An aspartate sits on a helix of MntR, a transcriptional regulator from Alphaproteobacteria, holding its negative charge among leucine, phenylalanine and alanine neighbours. It is part of the site recognized by the nanobody whose variants we compare here.

Target sequence: MSDGPESQADRFSKARSERASALLEDYTELIADLTDEHGEARLVDIARAMGIAHPTAAKAVSRLKREGLATSRPYRGVFLTEAGEAMAEKARIRHALVFDLLLAIGVPKEAAELDAEGIEHHVSDETLTAFEAFLRKG

Starting nanobody: EVQLVESGGGLVQPGRSLTLSCAASGFTIEYYDMGWYRQAPGKQRELVAAILLRHPDYADSVKGRFTISRDNAKNSIYLQMNSLRPEDTALYYCAREVKLRGIELIVWGQGTQVTVSS

Computed backbone of the complex, before any changes:
């Protein structure tokens, strides 16, 4: 019996890469929102919003900088690059469409907010297109 | 720079109508939860109406009288206020709200005054 189109190791590696990308999107979206509200995105606010320890947030910011998505300056906080801003905008659009779909099928607003955050990074572009088409009908 | 600028407030008689406008700059409103809040003297700011994509939501006190709408081409939201009452008198604020893990991140406008009196 063949093992199918992908090996199990290939599937784990792909899933791990997708989870890492989703996390980068969460951080860029948060940094954009904090900057819009407070004028800056401080590490303490990032850690609090993500529910994580400060060293964990610092590592995440370091990863964003290595990926070209963010920069920082002493005493000024974290800033998105143009690439980071594009990633954050894409994540915002996905969040809105998933949230709107959950509301449209009857999920209460509070649950829809939490579930959208948990689901949105696993929704393909093809699925988002279908969500948007469904929402236009109804 | 993200900004929200309200307009359209004024003094009106009870029973009349008024339309508030909020022009947004520095971001595209289409995919944000946008809303109107109001604050009467001596009271806390309260939600009046909100809209995300196609889903308007209203405070019970204004249902059937107020309508929120969005014009993505003008990057603006509106509040149509019909059958105004003296208790609708307040400073009305446009807001962009994001809720992340229980923390609200809100951008406010400067506010526009609505006064309903005979």
């Amino acid at each position: 019996m063949s093992d199918g189109p992908e090996s199990q190791a290939d599937r784990f590696s792909k899933a791990r890469s997708e989870r890492a990308s989703a996390l980068l999107e969460d951080y860029t979206e948060l940094i954009a929102d904090l900057t819009d509200e407070h004028g800056e995105a401080r590490l303490v606010d990032i850690a609090r919003a993500m529910g994580i320890a400060h060293p964990t947030a610092a590592k995440a910011v370091s990863r964003l900088k290595r990926e070209g998505l963010a920069t920082s300056r002493p005493y000024r906080g974290v800033f998105l690059t143009e690439a980071g801003e594009a990633m954050a905008e894409k994540a915002r659009i996905r969040h809105a469409l998933v949230f709107d779909l959950l509301l449209a099928i009857g999920v209460p607003k509070e649950a829809a907010e939490l579930d959208a955050e948990g689901i949105e990074h696993h929704v393909s572009d093809e699925t988002l297109t279908a969500f948007e088409a469904f929402l236009r009908k109804g | 720079e993200v900004q929200l600028v309200e307009s359209g407030g004024g003094l009106v008689q009870p029973g009349r109508s008024l339309t508030l406008s909020c022009a947004a700059s520095g971001f595209t409103i289409e995919y944000y939860d946008m809303g109107w809040y109001r604050q009467a003297p001596g009271k806390q700011r309260e939600l009046v109406a909100a809209i995300l994509l196609r889903h308007p939501d209203y405070a019970d006190s204004v249902k059937g009288r107020f309508t929120i709408s969005r014009d993505n081409a003008k990057n603006s939201i509106y509040l149509q206020m019909n059958s105004l009452r003296p208790e609708d008198t307040a400073l009305y604020y446009c807001a962009r709200e994001v809720k992340l893990r229980g923390i609200e991140l809100i951008v406010w406008g400067q506010g526009t005054q609505v006064t309903v009196s005979s």

All structures and binding outcomes here are computed, with no experiment behind them. Numbering runs sequentially along each chain, without an antibody scheme.

That aspartate is target D100, and the binder's CDR2 loop lies against it. CDR1 rests near target R92 and I93, while CDR3 reaches toward target L30, D33, D36 and M50. Each candidate is built from, and compared with, the best design so far, called the reference. Edits always refer to the binder.

## Candidate 1

Problem: What's L52W+R101V+I103D likely to do to binding?

Solution: Likely diminish it. The original residues touch target F99, M50 and A49, respectively. The candidate has no reliable pose, so we cannot tell which edit hurts.

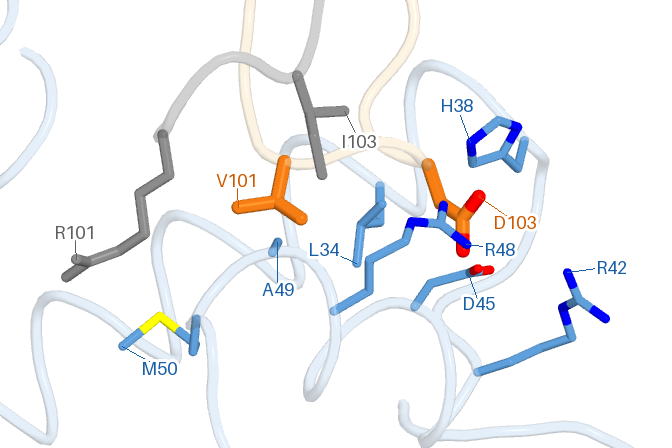
R101V and I103D laid onto the reference pose near target A49 and M50, with old side chains gray, new ones orange and target residues blue. Throughout, dashed lines are the polar contacts of just the one model drawn; the text follows the consensus of the predictions, so the two can differ.

## Candidate 2

Problem: After I103P, does predicted binding go down?

Solution: Yes, it goes down. Binder I103 rests against target A49, and with proline the nanobody cannot be placed confidently. Proline's rigid backbone may disturb the shape of CDR3.

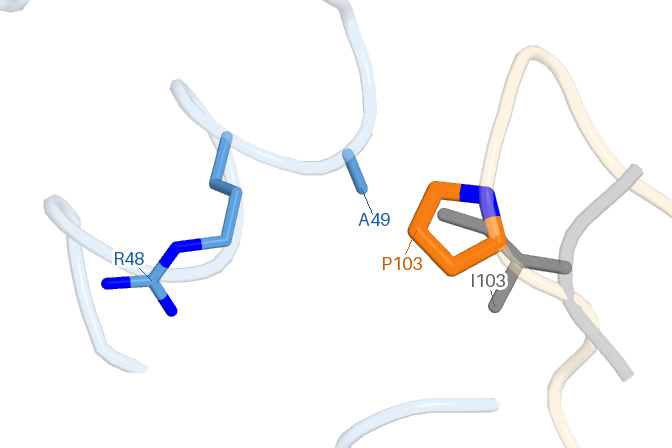
I103P beside target R48 and A49.

## Candidate 3

Problem: What's the likely effect of R96H?

Solution: Likely a loss in binding. Binder R96 forms a salt bridge with target D36. Histidine is shorter and mostly neutral, so it probably cannot substitute, though its pose is too uncertain to check.

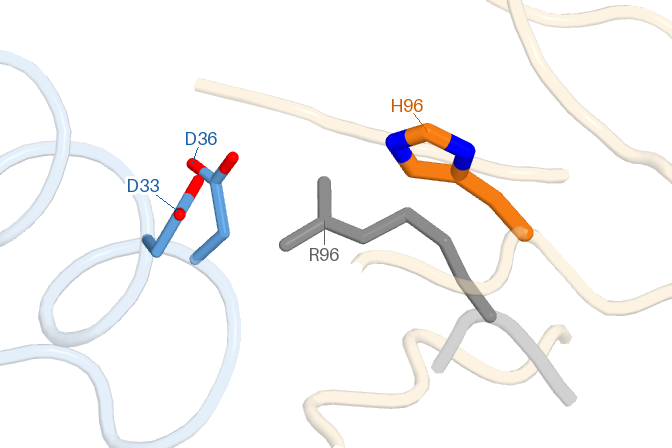
R96H beside target D33 and D36.

## Candidate 4

Problem: Would R54V tighten or loosen the predicted grip?

Solution: Tighten it, and R54V is carried forward. Arginine makes a salt bridge with target D100 and a hydrogen bond to the backbone of target L135. Valine gives up both, but still touches that leucine and bonds to the aspartate through its own backbone.

Elsewhere, binder E30 gains a salt bridge with target R136, while approaching the like charge of target E132. A compact side chain may let the loops settle better.

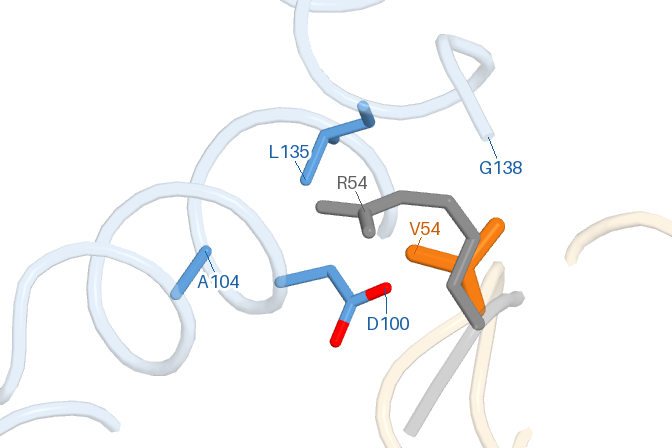
R54V beside target D100 and L135.

## Candidate 5

Problem: What's L52T likely to do to binding?

Solution: Likely enhance it, so L52T joins the reference. Leucine lies against target A96, F99 and D100. Threonine keeps the phenylalanine contact and hydrogen-bonds to the aspartate. Its methyl and hydroxyl plausibly suit this half-oily, half-charged spot, even though binder D57 loses a salt bridge with target K109.

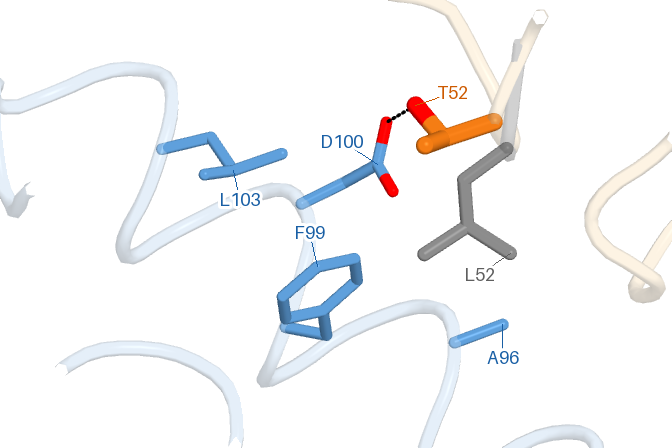
L52T among target A96, F99, D100 and L103.

## Candidate 6

Problem: Does predicted binding fall after L53Y?

Solution: Yes, sharply. Binder L53 touches target D100 and bonds to it through the backbone. Tyrosine keeps the touch and reaches target L135 and R136, but the hydrogen bond disappears. Making room for the ring may pull the backbone out of position.

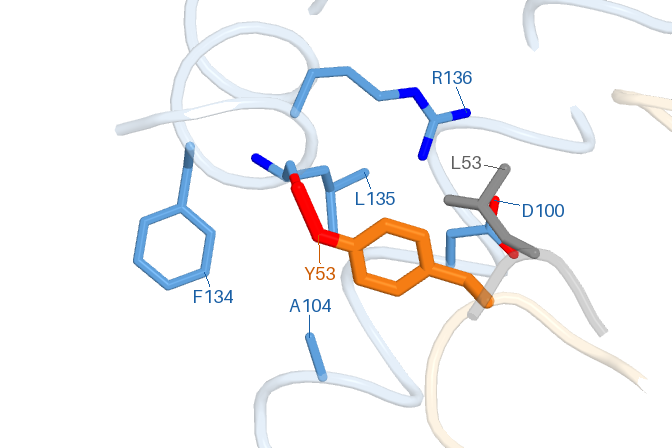
L53Y near target D100, L135 and R136, with the old binder laid onto the new pose.

## Candidate 7

Problem: What's the likely effect of Y31F+I103F+I106L?

Solution: Likely a large loss in binding. In the reference, binder Y31 hydrogen-bonds to target E132, binder I103 meets target A49, and binder I106 grazes target E37. Phenylalanine lacks the hydroxyl for that bond, but with three edits and no dependable pose, the cause stays open.

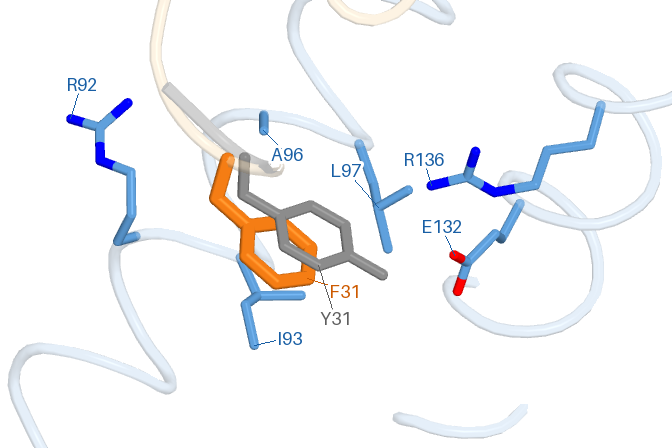
Y31F laid onto the reference pose near target I93, A96, L97 and E132.

## Candidate 8

Problem: Would Y31R+V54Y+I103G tighten or loosen the modelled grip?

Solution: Loosen it considerably. The edits replace the ring lying on target I93, A96 and L97, add bulk beside target L135, and remove the side chain touching target A49. No trustworthy pose emerges, and any of them could contribute.

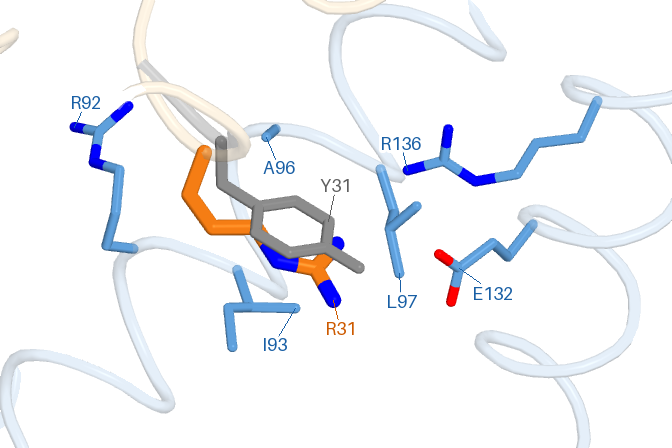
Y31R laid onto the reference pose near target R92, I93 and E132.

## Candidate 9

Problem: What's V54L likely to do to binding?

Solution: Likely diminish it greatly. Like valine, leucine touches target L135 and makes a backbone bond to target D100. Binder H55 loses its hold on that aspartate, but a similar loss accompanies the favorable R54V. The contacts leave this large drop unexplained.

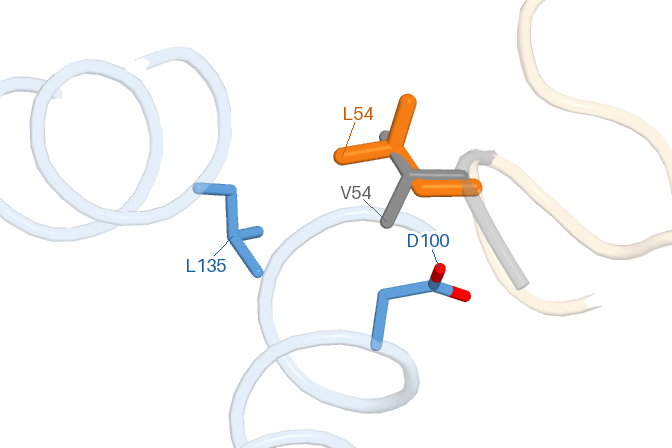
V54L beside target D100 and L135.

## Candidate 10

Problem: After D33E+V98Q+V107R, does predicted binding go down?

Solution: No, it goes up instead, and all three edits are kept. Binder D33 sits near the like charge of target D100, whereas the longer glutamate forms a salt bridge with target K109. Binder Q98 trades valine's contact with target D33 for a hydrogen bond to target E29. Binder R107 still touches target D36, now bonding to its backbone and reaching target E37.

Each change seems suited to this polar surface, but none is tested alone.

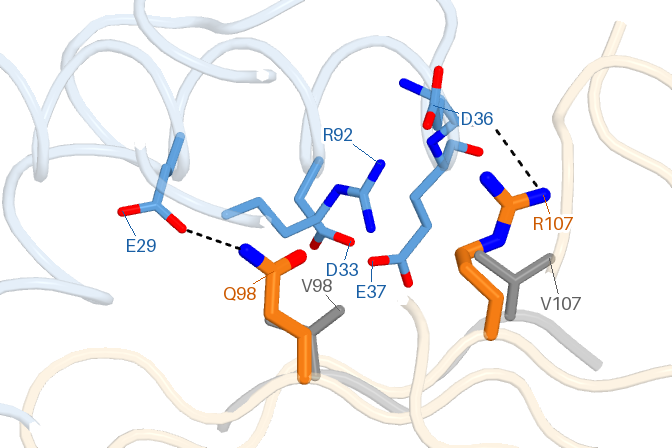
V107R and V98Q near target E29, D36, E37 and R92.

## Candidate 11

Problem: What's the likely effect of L100Y?

Solution: Likely a loss in binding. Leucine nestles against target D26, E29 and L30, while tyrosine keeps only the last of these. A branched aliphatic side chain probably fits this stretch of helix better than a flat ring.

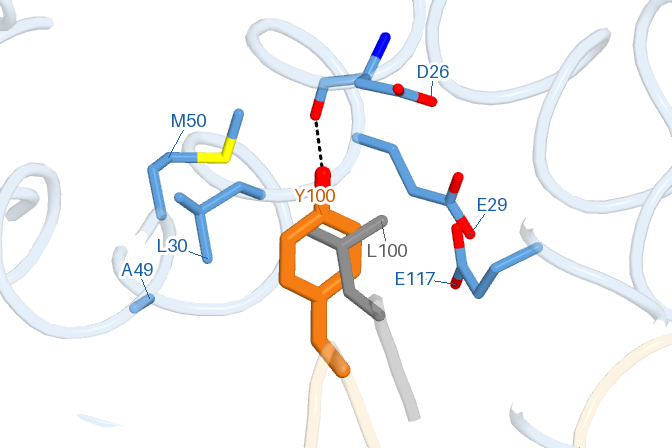
L100Y beside target D26, E29 and L30.

## Candidate 12

Problem: Would R101F tighten or loosen the predicted grip?

Solution: Loosen it. Phenylalanine touches target D26 and M50 and preserves a backbone bond to target E117, but arginine's salt bridge with target D26 is gone. Hydrophobic contact apparently does not repay the lost charge pair.

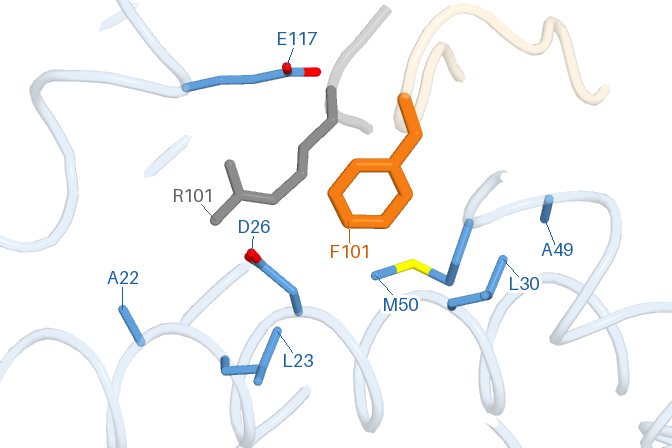
R101F near target D26, M50 and E117.

## Candidate 13

Problem: What's R107Y likely to do to binding?

Solution: Likely nothing much, so the reference keeps arginine. Both side chains lie against target D36 and E37. Tyrosine lacks the hydrogen bond to the backbone of target D36, suggesting that neither this bond nor the positive charge is essential.

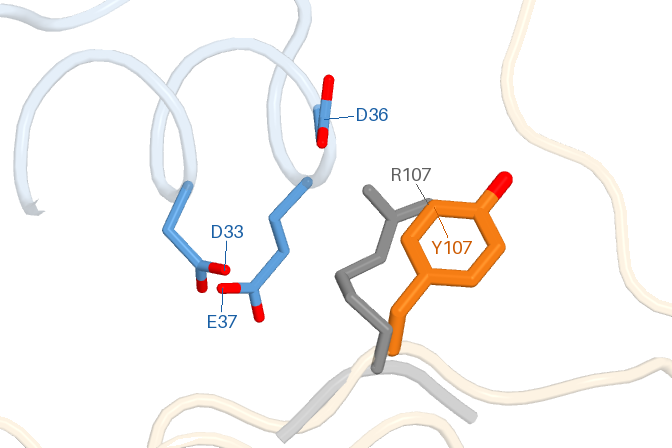
R107Y beside target D33, D36 and E37.

## Candidate 14

Problem: Does predicted binding drop after R96Y+L100I+L105Y?

Solution: Yes, steeply. Binder R96 forms salt bridges with target D33 and D36, while tyrosine only brushes the latter. Position 100 loses contact with target D26, and position 105 with target L30. The missing salt bridges are a plausible cause, consistent with R96H, though the effects cannot be separated.

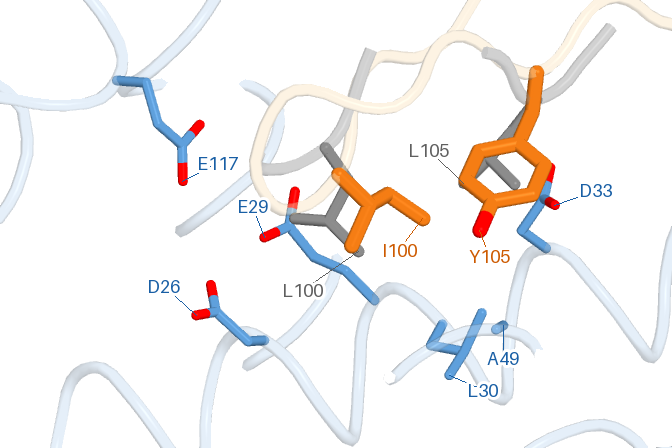
L100I and L105Y near target D26, E29, L30 and D33.

## Candidate 15

Problem: What's the likely effect of E30P+V54I+L105S?

Solution: Likely a large loss in binding. Proline removes the salt bridge with target R136, and serine gives up leucine's contacts with target L30 and D33. Isoleucine keeps valine's contacts and adds target E132 and R136. The whole pose shifts, making blame hard to assign.

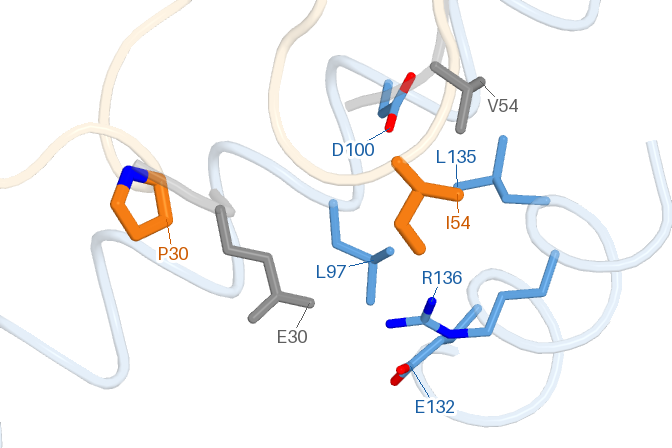
V54I and E30P near target D100, E132, L135 and R136.

## Candidate 16

Problem: Would L100I+E104K+R107H tighten or loosen the predicted grip?

Solution: Tighten it, and these edits enter the reference. Isoleucine retains leucine's contacts with target D26, E29 and L30. Histidine lets go of target D36 and hydrogen-bonds to target E37. Position 104 makes no lasting contact before or after, although lysine may complement the acidic surface from a distance. No single edit can claim the gain.

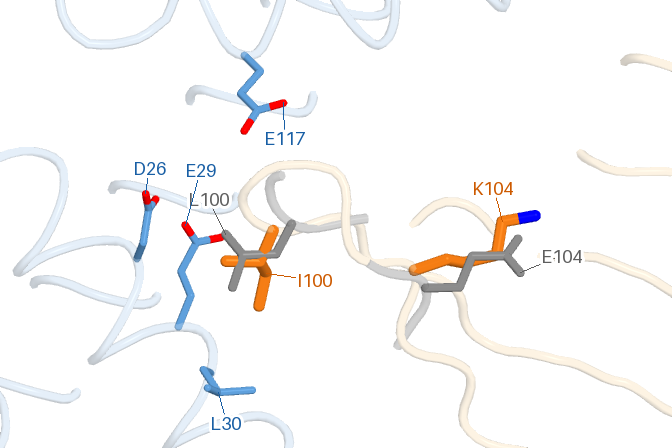
L100I and E104K, shown with target D26, E29, L30 and E117.

## What this target wants

Candidate 16 is the best overall, with a confident modelled interface and far better predicted binding than the start. It carries D33E+L52T+R54V+V98Q+L100I+E104K+V107H.

Final sequence: EVQLVESGGGLVQPGRSLTLSCAASGFTIEYYEMGWYRQAPGKQRELVAAITLVHPDYADSVKGRFTISRDNAKNSIYLQMNSLRPEDTALYYCAREQKIRGIKLIHWGQGTQVTVSS

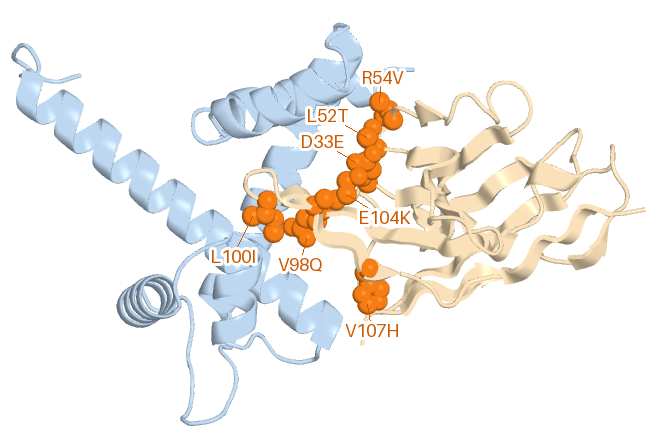
The final complex, with the target pale blue, the binder pale orange and side chains that differ from the start as orange spheres.

Around target D100, the predictions favor a compact CDR2 that offers hydrogen bonds, from the side chain of binder T52 and the backbones of binder L53 and V54. Nearby, binder E33 and D57 pair with target K109, binder E30 pairs with target R136, and binder Y31 bonds to target E132, though none of these is tested alone.

Along the acidic helix, they favor arginines at binder 96 and 101, facing target D33, D36 and D26. The best design also has branched aliphatic side chains at binder 100, 103 and 105, and hydrogen-bonding ones at 98 and 107, with 107 the more evidently tolerant position.

The predictions argue against enlarging binder 53 or 54, putting tyrosine at 100 or proline at 103, and giving up the positive charge at 96 or 101.